A flat, mixed surface is a harder thing to recognise than a deep pocket. Part of the site considered here is greasy, built from aromatic rings and aliphatic side chains that gain by being shielded from water. Close by lie a positively charged arginine and several polar groups, which lose their water when covered and need something in return. A binder has to satisfy both halves with one rigid body, so that a side chain serving one region does not hold its neighbours away from the other.

The target is a helix-turn-helix domain-containing protein from Microbacteriaceae; domains of this family commonly bind DNA. The binder is a 92-residue minibinder made of three helices. Structures and outcomes alike are computed, not measured: each rise or fall in binding reflects how a structure prediction model scores the interface of that variant.

Target sequence: MERYCLRMNTQTVRQMVASAVTFELGRADRSKRWLSEKTGIPYSTLDRRLKGQKDFTFTDLANIANVLGVSPSVFTPSVFARTETAA
Starting binder: NRDRERRERRRFRRALSRHERQLEQLLRQLRRLRRDRGSERIEDLIELVRQRLEDIREVQDTTNVSVARFAIEPGRRFISYIEREIAALRSS

Folding the sequences together gives this model.
Amino acid sequence: MERYCLRMNTQTVRQMVASAVTFELGRADRSKRWLSEKTGIPYSTLDRRLKGQKDFTFTDLANIANVLGVSPSVFTPSVFARTETAA
Amino acid sequence: NRDRERRERRRFRRALSRHERQLEQLLRQLRRLRRDRGSERIEDLIELVRQRLEDIREVQDTTNVSVARFAIEPGRRFISYIEREIAALRSS
């Protein structure tokens, strides 16, 4: 692979947000069940969103960030900030 | 304090309106590019902007400052990304 261009679409963004939530949950050493209980998001709904099958809403992400004590920026796909590796 | 909260809500409501207008402008630019040279990449960018515009419109009347921050703060990075992609398309 000499080079590649990271191109975003709605499915990729959805997956990256889901991965970011999963990562922050792991950093906090908290389960999906704990998150469901603390945010009030029903477990099946949370599970589908973590699998990338549905988008998290801004309200979901704000609540998740609040209960985890993290900045909203941690759920922004890092590719939106990148400049040097995009071709 | 209710007065501080009211001032913050007004500030974020104005920021949400500005962000909505930015997204609408980007969508128009992308639709013009699609007209001239339709591509899968342009369609992907249109859908990204369209979806974010829908999401912003859904929270336009929020009284929850944390929700508004979530809509606005990442939005600057999103705008920058779309602008860079448009510039790349115009340079190719």
């Amino acid at each position: 692979m000499e080079r590649y261009c990271l191109r975003m679409n709605t499915q990729t963004v959805r997956q990256m947000v889901a991965s970011a939530v999963t990562f922050e949950l792991g950093r906090a050493d908290r389960s999906k069940r704990w998150l469901s209980e603390k945010t009030g998001i029903p477990y099946s709904t949370l599970d589908r969103r973590l699998k990338g099958q549905k988008d998290f809403t801004f309200t979901d992400l704000a609540n998740i960030a609040n209960v985890l004590g993290v900045s909203p920026s941690v759920f922004t796909p890092s590719v939106f900030a990148r400049t040097e590796t995009a071709a | 304090n209710r007065d501080r909260e009211r001032r913050e809500r007004r500030r974020f409501r104005r920021a949400l309106s500005r962000h909505e207008r930015q997204l609408e402008q980007l969508l128009r630019q992308l639709r013009r590019l699609r007209r001239d040279r339709g591509s899968e990449r342009i369609e992907d960018l249109i859908e990204l902007v369209r979806q974010r515009l829908e999401d912003i419109r859904e929270v336009q009347d929020t009284t929850n400052v944390s929700v508004a921050r979530f809509a606005i703060e990442p939005g600057r990075r999103f705008i920058s990304y779309i602008e860079r992609e448009i510039a790349a398309l115009r340079s190719s």

In the starting model, binder helices 2 and 3 make the contacts. On helix 2, L48 lies against the target's M8, N9 and T10, D44 sits by N9, and D55, I56 and V59 gather around F58. R41 is close to the target's R7, two positive charges side by side. On helix 3, V67 meets T59, F70 reaches L61, A62, P72 and F75, and F78 and Y81 lie against F80. This design is the first reference, the design against which each variant is compared; a variant that scores higher replaces it.

Trial 1 makes one replacement, E to G at position 47, on binder helix 2. E47 rests against the target's T10. The variant scores above the reference, a plain gain, and becomes the new reference. G47 has almost no contact with T10, but the surroundings change: the binder's E40 and D44 now both form salt bridges with the target's R7, and R41 no longer crowds that arginine. Removing a side chain at 47 may let the helix settle so that its acids meet R7.

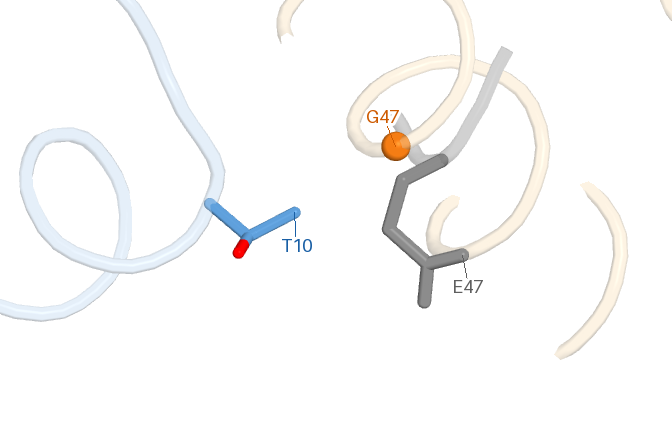
Close-up of E47G, with the old side chain in gray, the new one in orange and the target's T10 in blue. These views use one predicted model apiece and draw its polar contacts as dashes; a bond that most other predictions lack is treated as absent in the text.

Trial 2 combines two replacements, D to Y at position 44 and Y to H at position 81. D44, on helix 2, holds its salt bridge with the target's R7 and touches N9; Y81, on helix 3, lies against M8 and F80. Computed binding goes down, by a large margin, and the reference stands. The model cannot place this variant reliably, so its new contacts cannot be read. Losing the negative charge opposite R7 is a plausible cause, but the pair does not show which replacement does the harm.

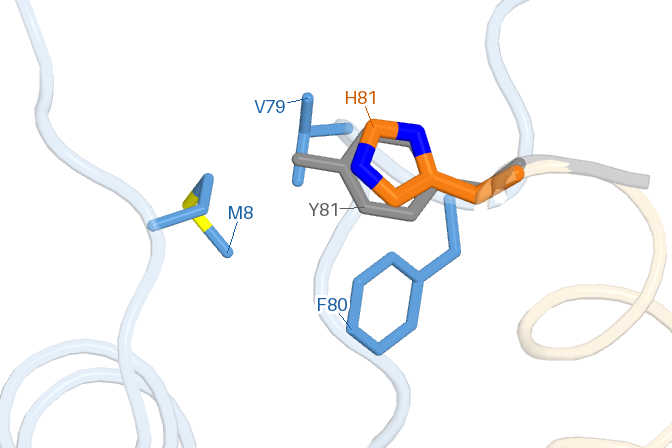
Close-up of Y81H, laid onto the earlier design's pose, near the target's M8, V79 and F80.

Trial 3 replaces F with T at position 70, on helix 3. F70 sits in the greasiest part of the interface, touching the target's F58, L61, A62, P72 and F75. The variant scores far below the reference, which is kept. Again the predicted placement is too uncertain to yield contacts. The likely reason is polarity: threonine brings a hydroxyl group into largely hydrophobic surroundings.

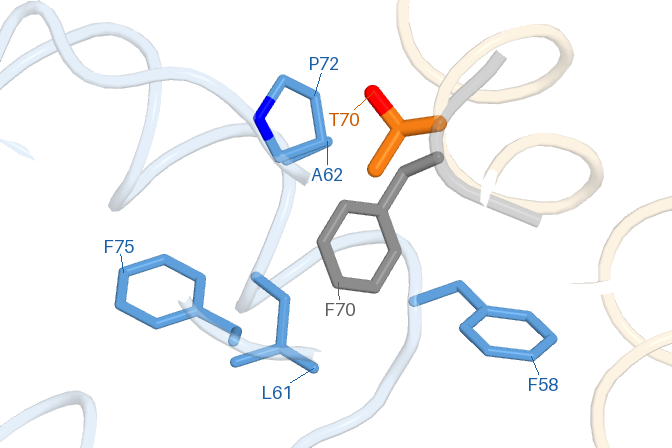
Close-up of F70T, laid onto the earlier design's pose, with the target's F58, L61, A62, P72 and F75.

Trial 4 changes two helix 3 residues, A to I at position 71 and F to V at position 78. A71 is a small residue set against the target's F58, while F78 lies against F80. Far below the reference is where this variant scores, and neither change is carried forward. No dependable arrangement is predicted. Extra bulk at 71 or a lost aromatic ring at 78 could each be responsible; the trial cannot separate them.

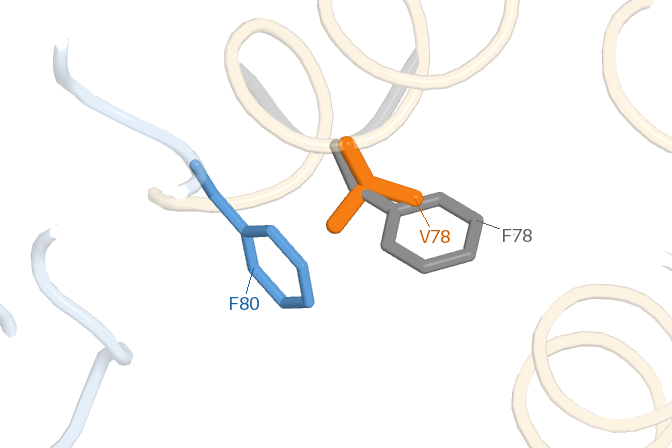
Close-up of F78V, laid onto the earlier design's pose, beside the target's F80.

Trial 5 replaces P with I at position 74, on helix 3, where P74 touches the target's T76. Computed binding goes up, plainly, and I74 is carried forward in a new reference. The isoleucine keeps T76 and adds F58. Elsewhere the side chain of R84 gains a hydrogen bond to the backbone of the target's V79, while I56 loses F58, F70 loses F75 and R77 loses F80. The gain probably owes something to the larger hydrophobic side chain meeting F58.

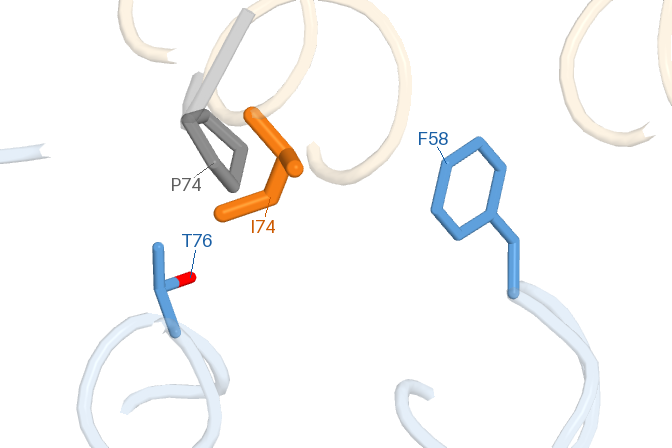
Close-up of P74I, with the target's F58 and T76.

Trial 6 reverses a charge, R to E at position 50 on helix 2. R50 has no lasting contact with the target. The variant scores level with the reference, which stays in place. E50 is equally detached, and a side chain that meets nothing on the target has little to change there.

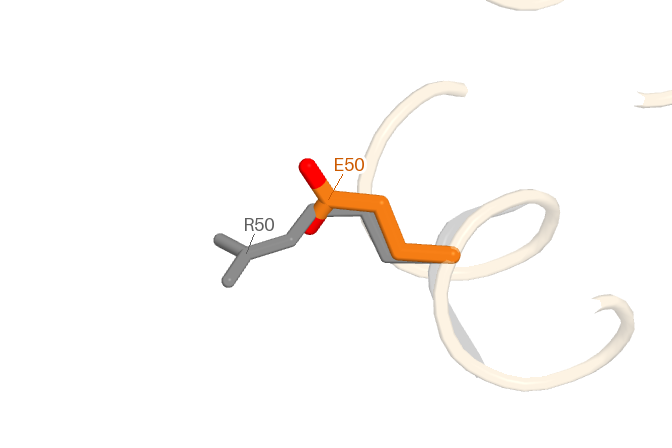
Close-up of R50E, where no target residue is close enough to be drawn.

Trial 7 makes two replacements on helix 2, R to L at position 41 and R to K at position 52. By now R41 has no steady partner on the target, whereas R52 lies against F58. Taken together, the changes leave computed binding about where it was, and the reference is retained. L41 also finds no partner, and K52 only grazes F58. The binder's I56 returns to F58 and R77 to F80, which may offset the weakened contact at 52.

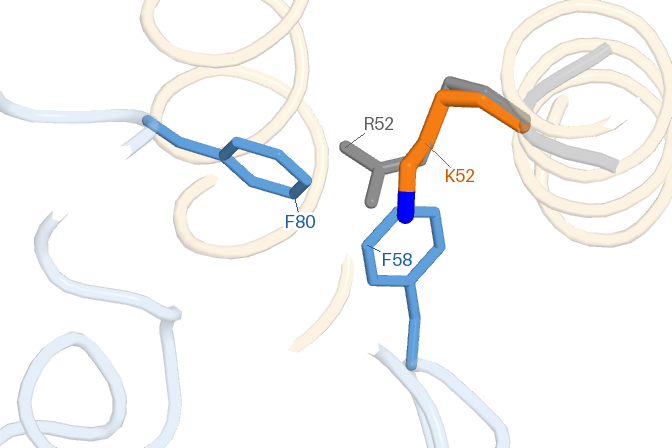
Close-up of R52K, with the target's F58 and F80.

Trial 8 replaces G with S at position 75, on helix 3, where the glycine makes no steady contact with the target. There is no real difference in score, and the reference is unchanged. S75 stays clear of the target too. R77 regains its contact with F80, but this brings no visible benefit.

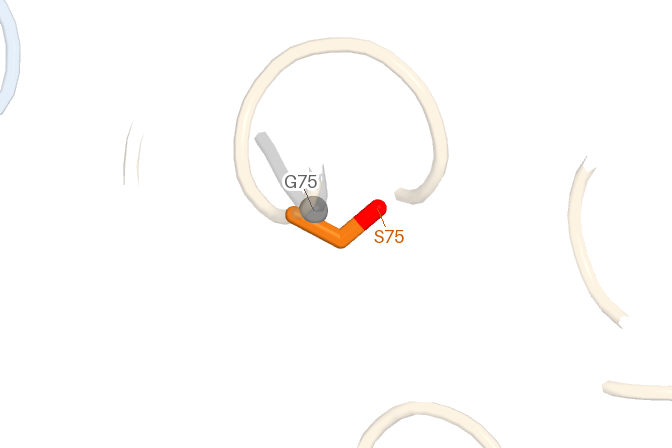
Close-up of G75S, where no target residue is close enough to be drawn.

Trial 9 moves to helix 1, replacing H with L at position 19, away from the target. The variant matches the reference and is not carried forward. L19 makes no steady contact either, so the result fits a position outside the interface.

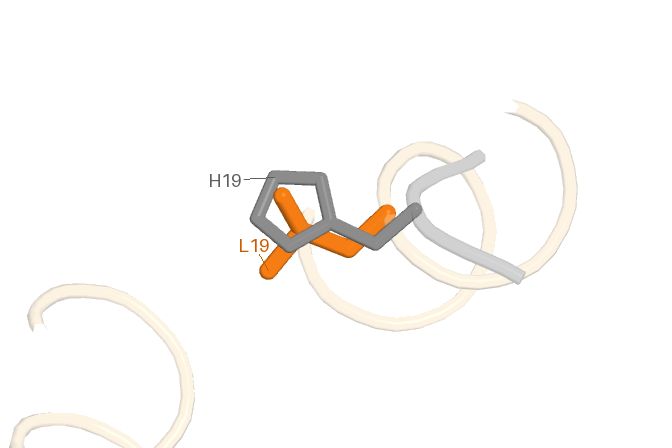
Close-up of H19L, where no target residue is close enough to be drawn.

Trial 10 pairs D to T at position 44 with F to S at position 70. D44 still bridges to the target's R7 and touches N9; F70 covers F58, L61 and P72. Computed binding falls steeply, and the reference holds. The binder's placement becomes unreliable. The pair removes a charge that suits R7 and puts a small polar group in a hydrophobic region, though the share of each in the loss is unknown.

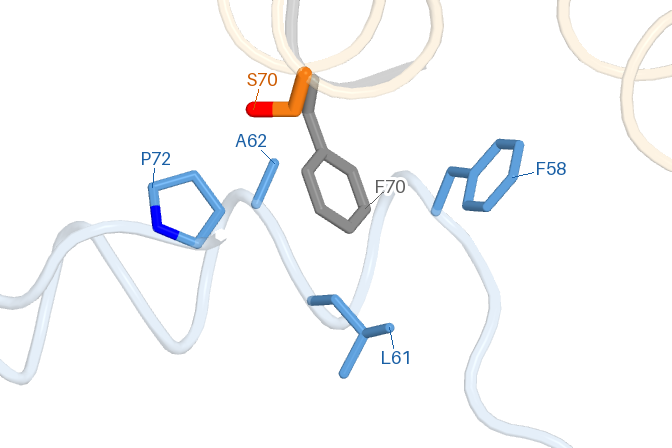
Close-up of F70S, laid onto the earlier design's pose, with the target's F58, L61, A62 and P72.

Trial 11 tests D to Y at position 44 on its own. The aspartate's partners are again R7, through a salt bridge, and N9. The score drops far below the reference, which remains. No trustworthy set of contacts emerges, but here the loss belongs to a single replacement. Tyrosine carries no negative charge to answer R7, and that is the simplest explanation.

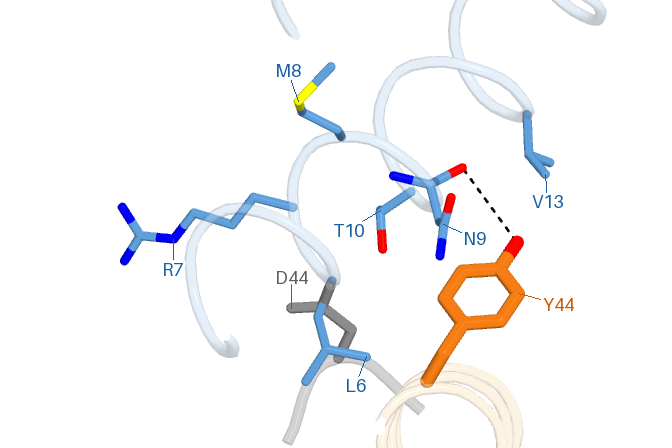
Close-up of D44Y, with the target's L6, R7, M8, N9, T10 and V13.

Trial 12 replaces V with D at position 67 and F with W at position 70, both on helix 3. V67 touches the target's T59, and F70 touches F58, L61 and P72. This variant scores far below the reference and is set aside. Its predicted placement is not dependable. An acid at 67, beside a largely hydrophobic patch, may be costly, but the tryptophan could also be at fault.

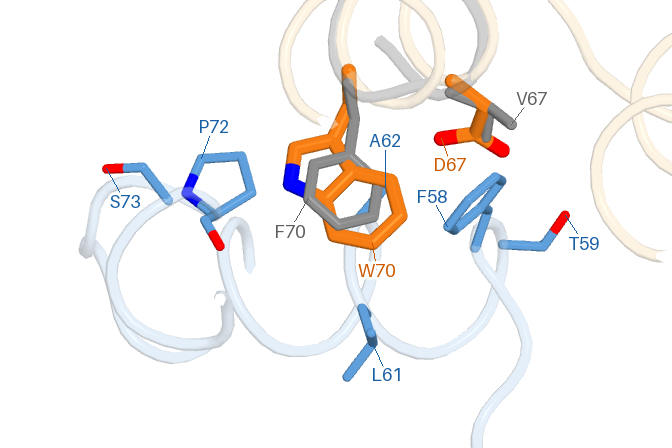
Close-up of V67D and F70W, laid onto the earlier design's pose, with the target's F58, T59, L61, A62, P72 and S73.

Trial 13 replaces L with Y at position 48, on helix 2. L48 is well buried, touching the target's M8, N9, T10 and V13. Down goes computed binding, by a wide margin, and L48 is kept. This time the contacts can be read, in a shifted pose: Y48 retains only V13, E40 and D44 both lose R7, and D44 moves from N9 to T10. R52 gains a side-chain hydrogen bond to the backbone of the target's F56, and the binder's D55 touches T57, without rescuing the score. The tyrosine is probably too large for the space leucine fills.

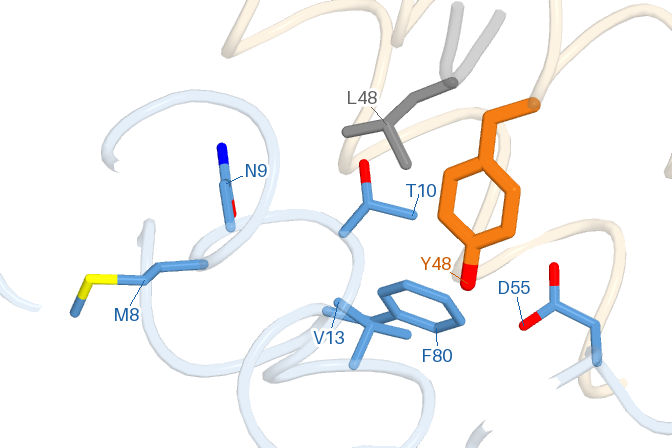
Close-up of L48Y, with the target's M8, N9, T10, V13, D55 and F80.

Trial 14 joins D to Q at position 55 with F to V at position 70. The binder's D55 lies against the target's F58; F70 covers F58, L61 and P72. The variant scores above the reference, a plain gain, and both replacements are carried forward. Q55 still lies against F58, while V70 touches A62 and P72. The binder's Q51 now contacts T10 and hydrogen-bonds to the target's own D55, and I56 meets F58 again. Valine keeps position 70 hydrophobic, which may be why the smaller side chain is accepted, but the gain belongs to the pair.

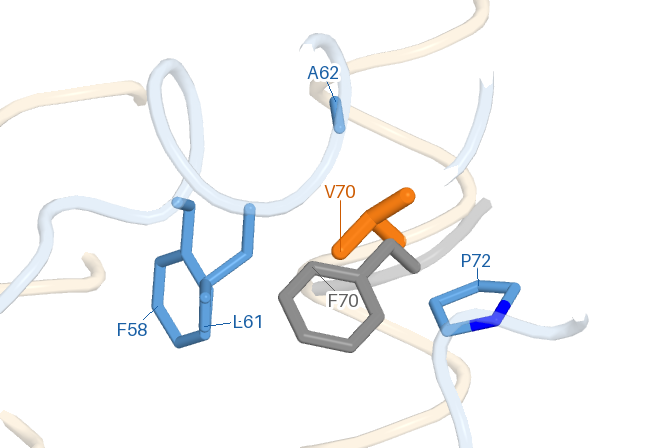
Close-up of F70V, with the target's F58, L61, A62 and P72.

Trial 15 replaces G with P at position 38, in the loop before helix 2. G38 makes no steady contact with the target. The score is essentially that of the reference, which stands. P38 makes no steady contact either, and the contacts offer nothing more to explain.

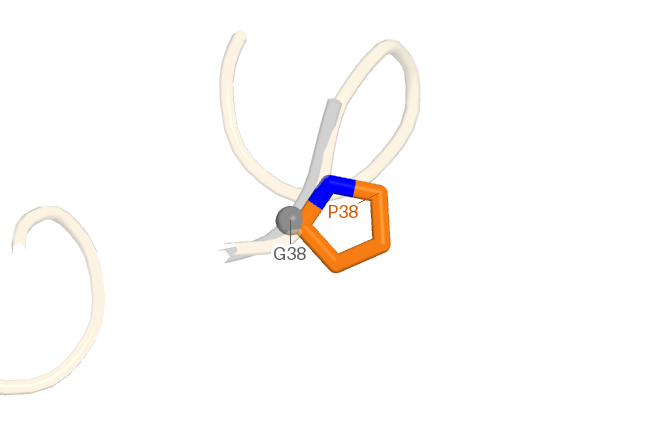
Close-up of G38P, where no target residue is close enough to be drawn.

Trial 16 replaces L with F at position 48 and I with V at position 74. L48 touches M8, N9, T10 and V13 of the target, and I74 touches F58. Far below the reference once more, the variant is not adopted. Its placement is uncertain. Phenylalanine, like tyrosine, is bulkier than leucine, so crowding at 48 is a reasonable suspicion, but the shorter side chain at 74 cannot be cleared.

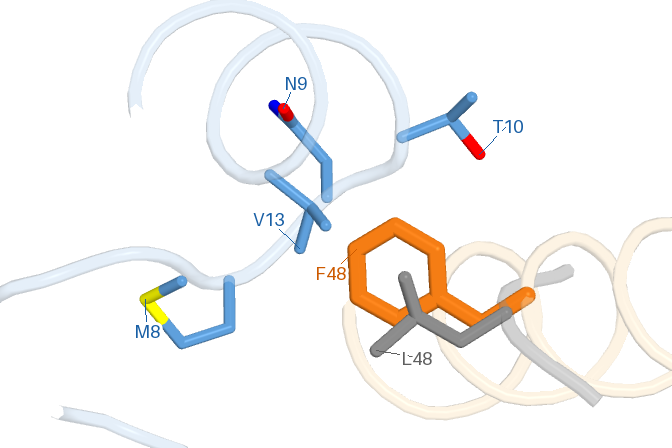
Close-up of L48F, with the target's M8, N9, T10 and V13.

The best design overall is therefore the one adopted in trial 14. It carries E47G, P74I, D55Q and F70V, and it scores far above the starting binder.

Best binder: NRDRERRERRRFRRALSRHERQLEQLLRQLRRLRRDRGSERIEDLIGLVRQRLEQIREVQDTTNVSVARVAIEIGRRFISYIEREIAALRSS

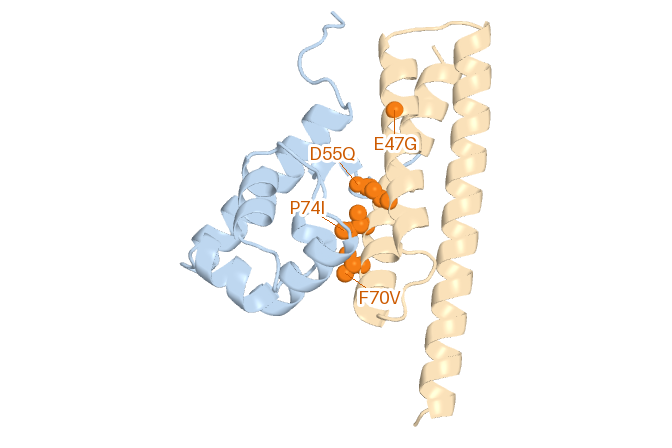
The whole complex, with the target in pale blue, the binder in pale orange and the side chains that differ from the start as orange spheres.

The predictions favor a binder that divides its work between two helices. At the target's R7, helix 2 should present acids. D44 is the best supported: tyrosine alone there brings a large loss, and threonine fails in company with another change. E40 joins it in the salt bridge but is never varied. Next to them, position 48 wants leucine. Tyrosine fails alone and phenylalanine fails in a pair, so larger aromatic side chains are best avoided. Position 47 does better with glycine than with glutamate.

The target's F58 is the hydrophobic centre, met by R52, Q55, I56, V59, V67, A71 and I74 of the binder. Isoleucine at 74 is favored over proline; valine there remains undecided, having been tried only beside L48F. Position 70 needs a hydrophobic side chain of suitable size. Phenylalanine and valine both serve, threonine fails alone, and serine and tryptophan fail only in pairs. Glutamine at 55 is accepted, though its own contribution is not isolated.

Around F80, it is prudent to keep F78 and Y81, since changes to them accompany large losses, though never alone. The same caution covers A71 and V67. Positions 19, 38, 50 and 75, which do not touch the target, tolerate the replacements tried, so they offer freedom but little predicted gain. The pattern to aim for is acid opposite R7, leucine at 48 and snug hydrophobic cover around F58; the changes to avoid are losing that acid, overfilling position 48 and putting polar groups at 70.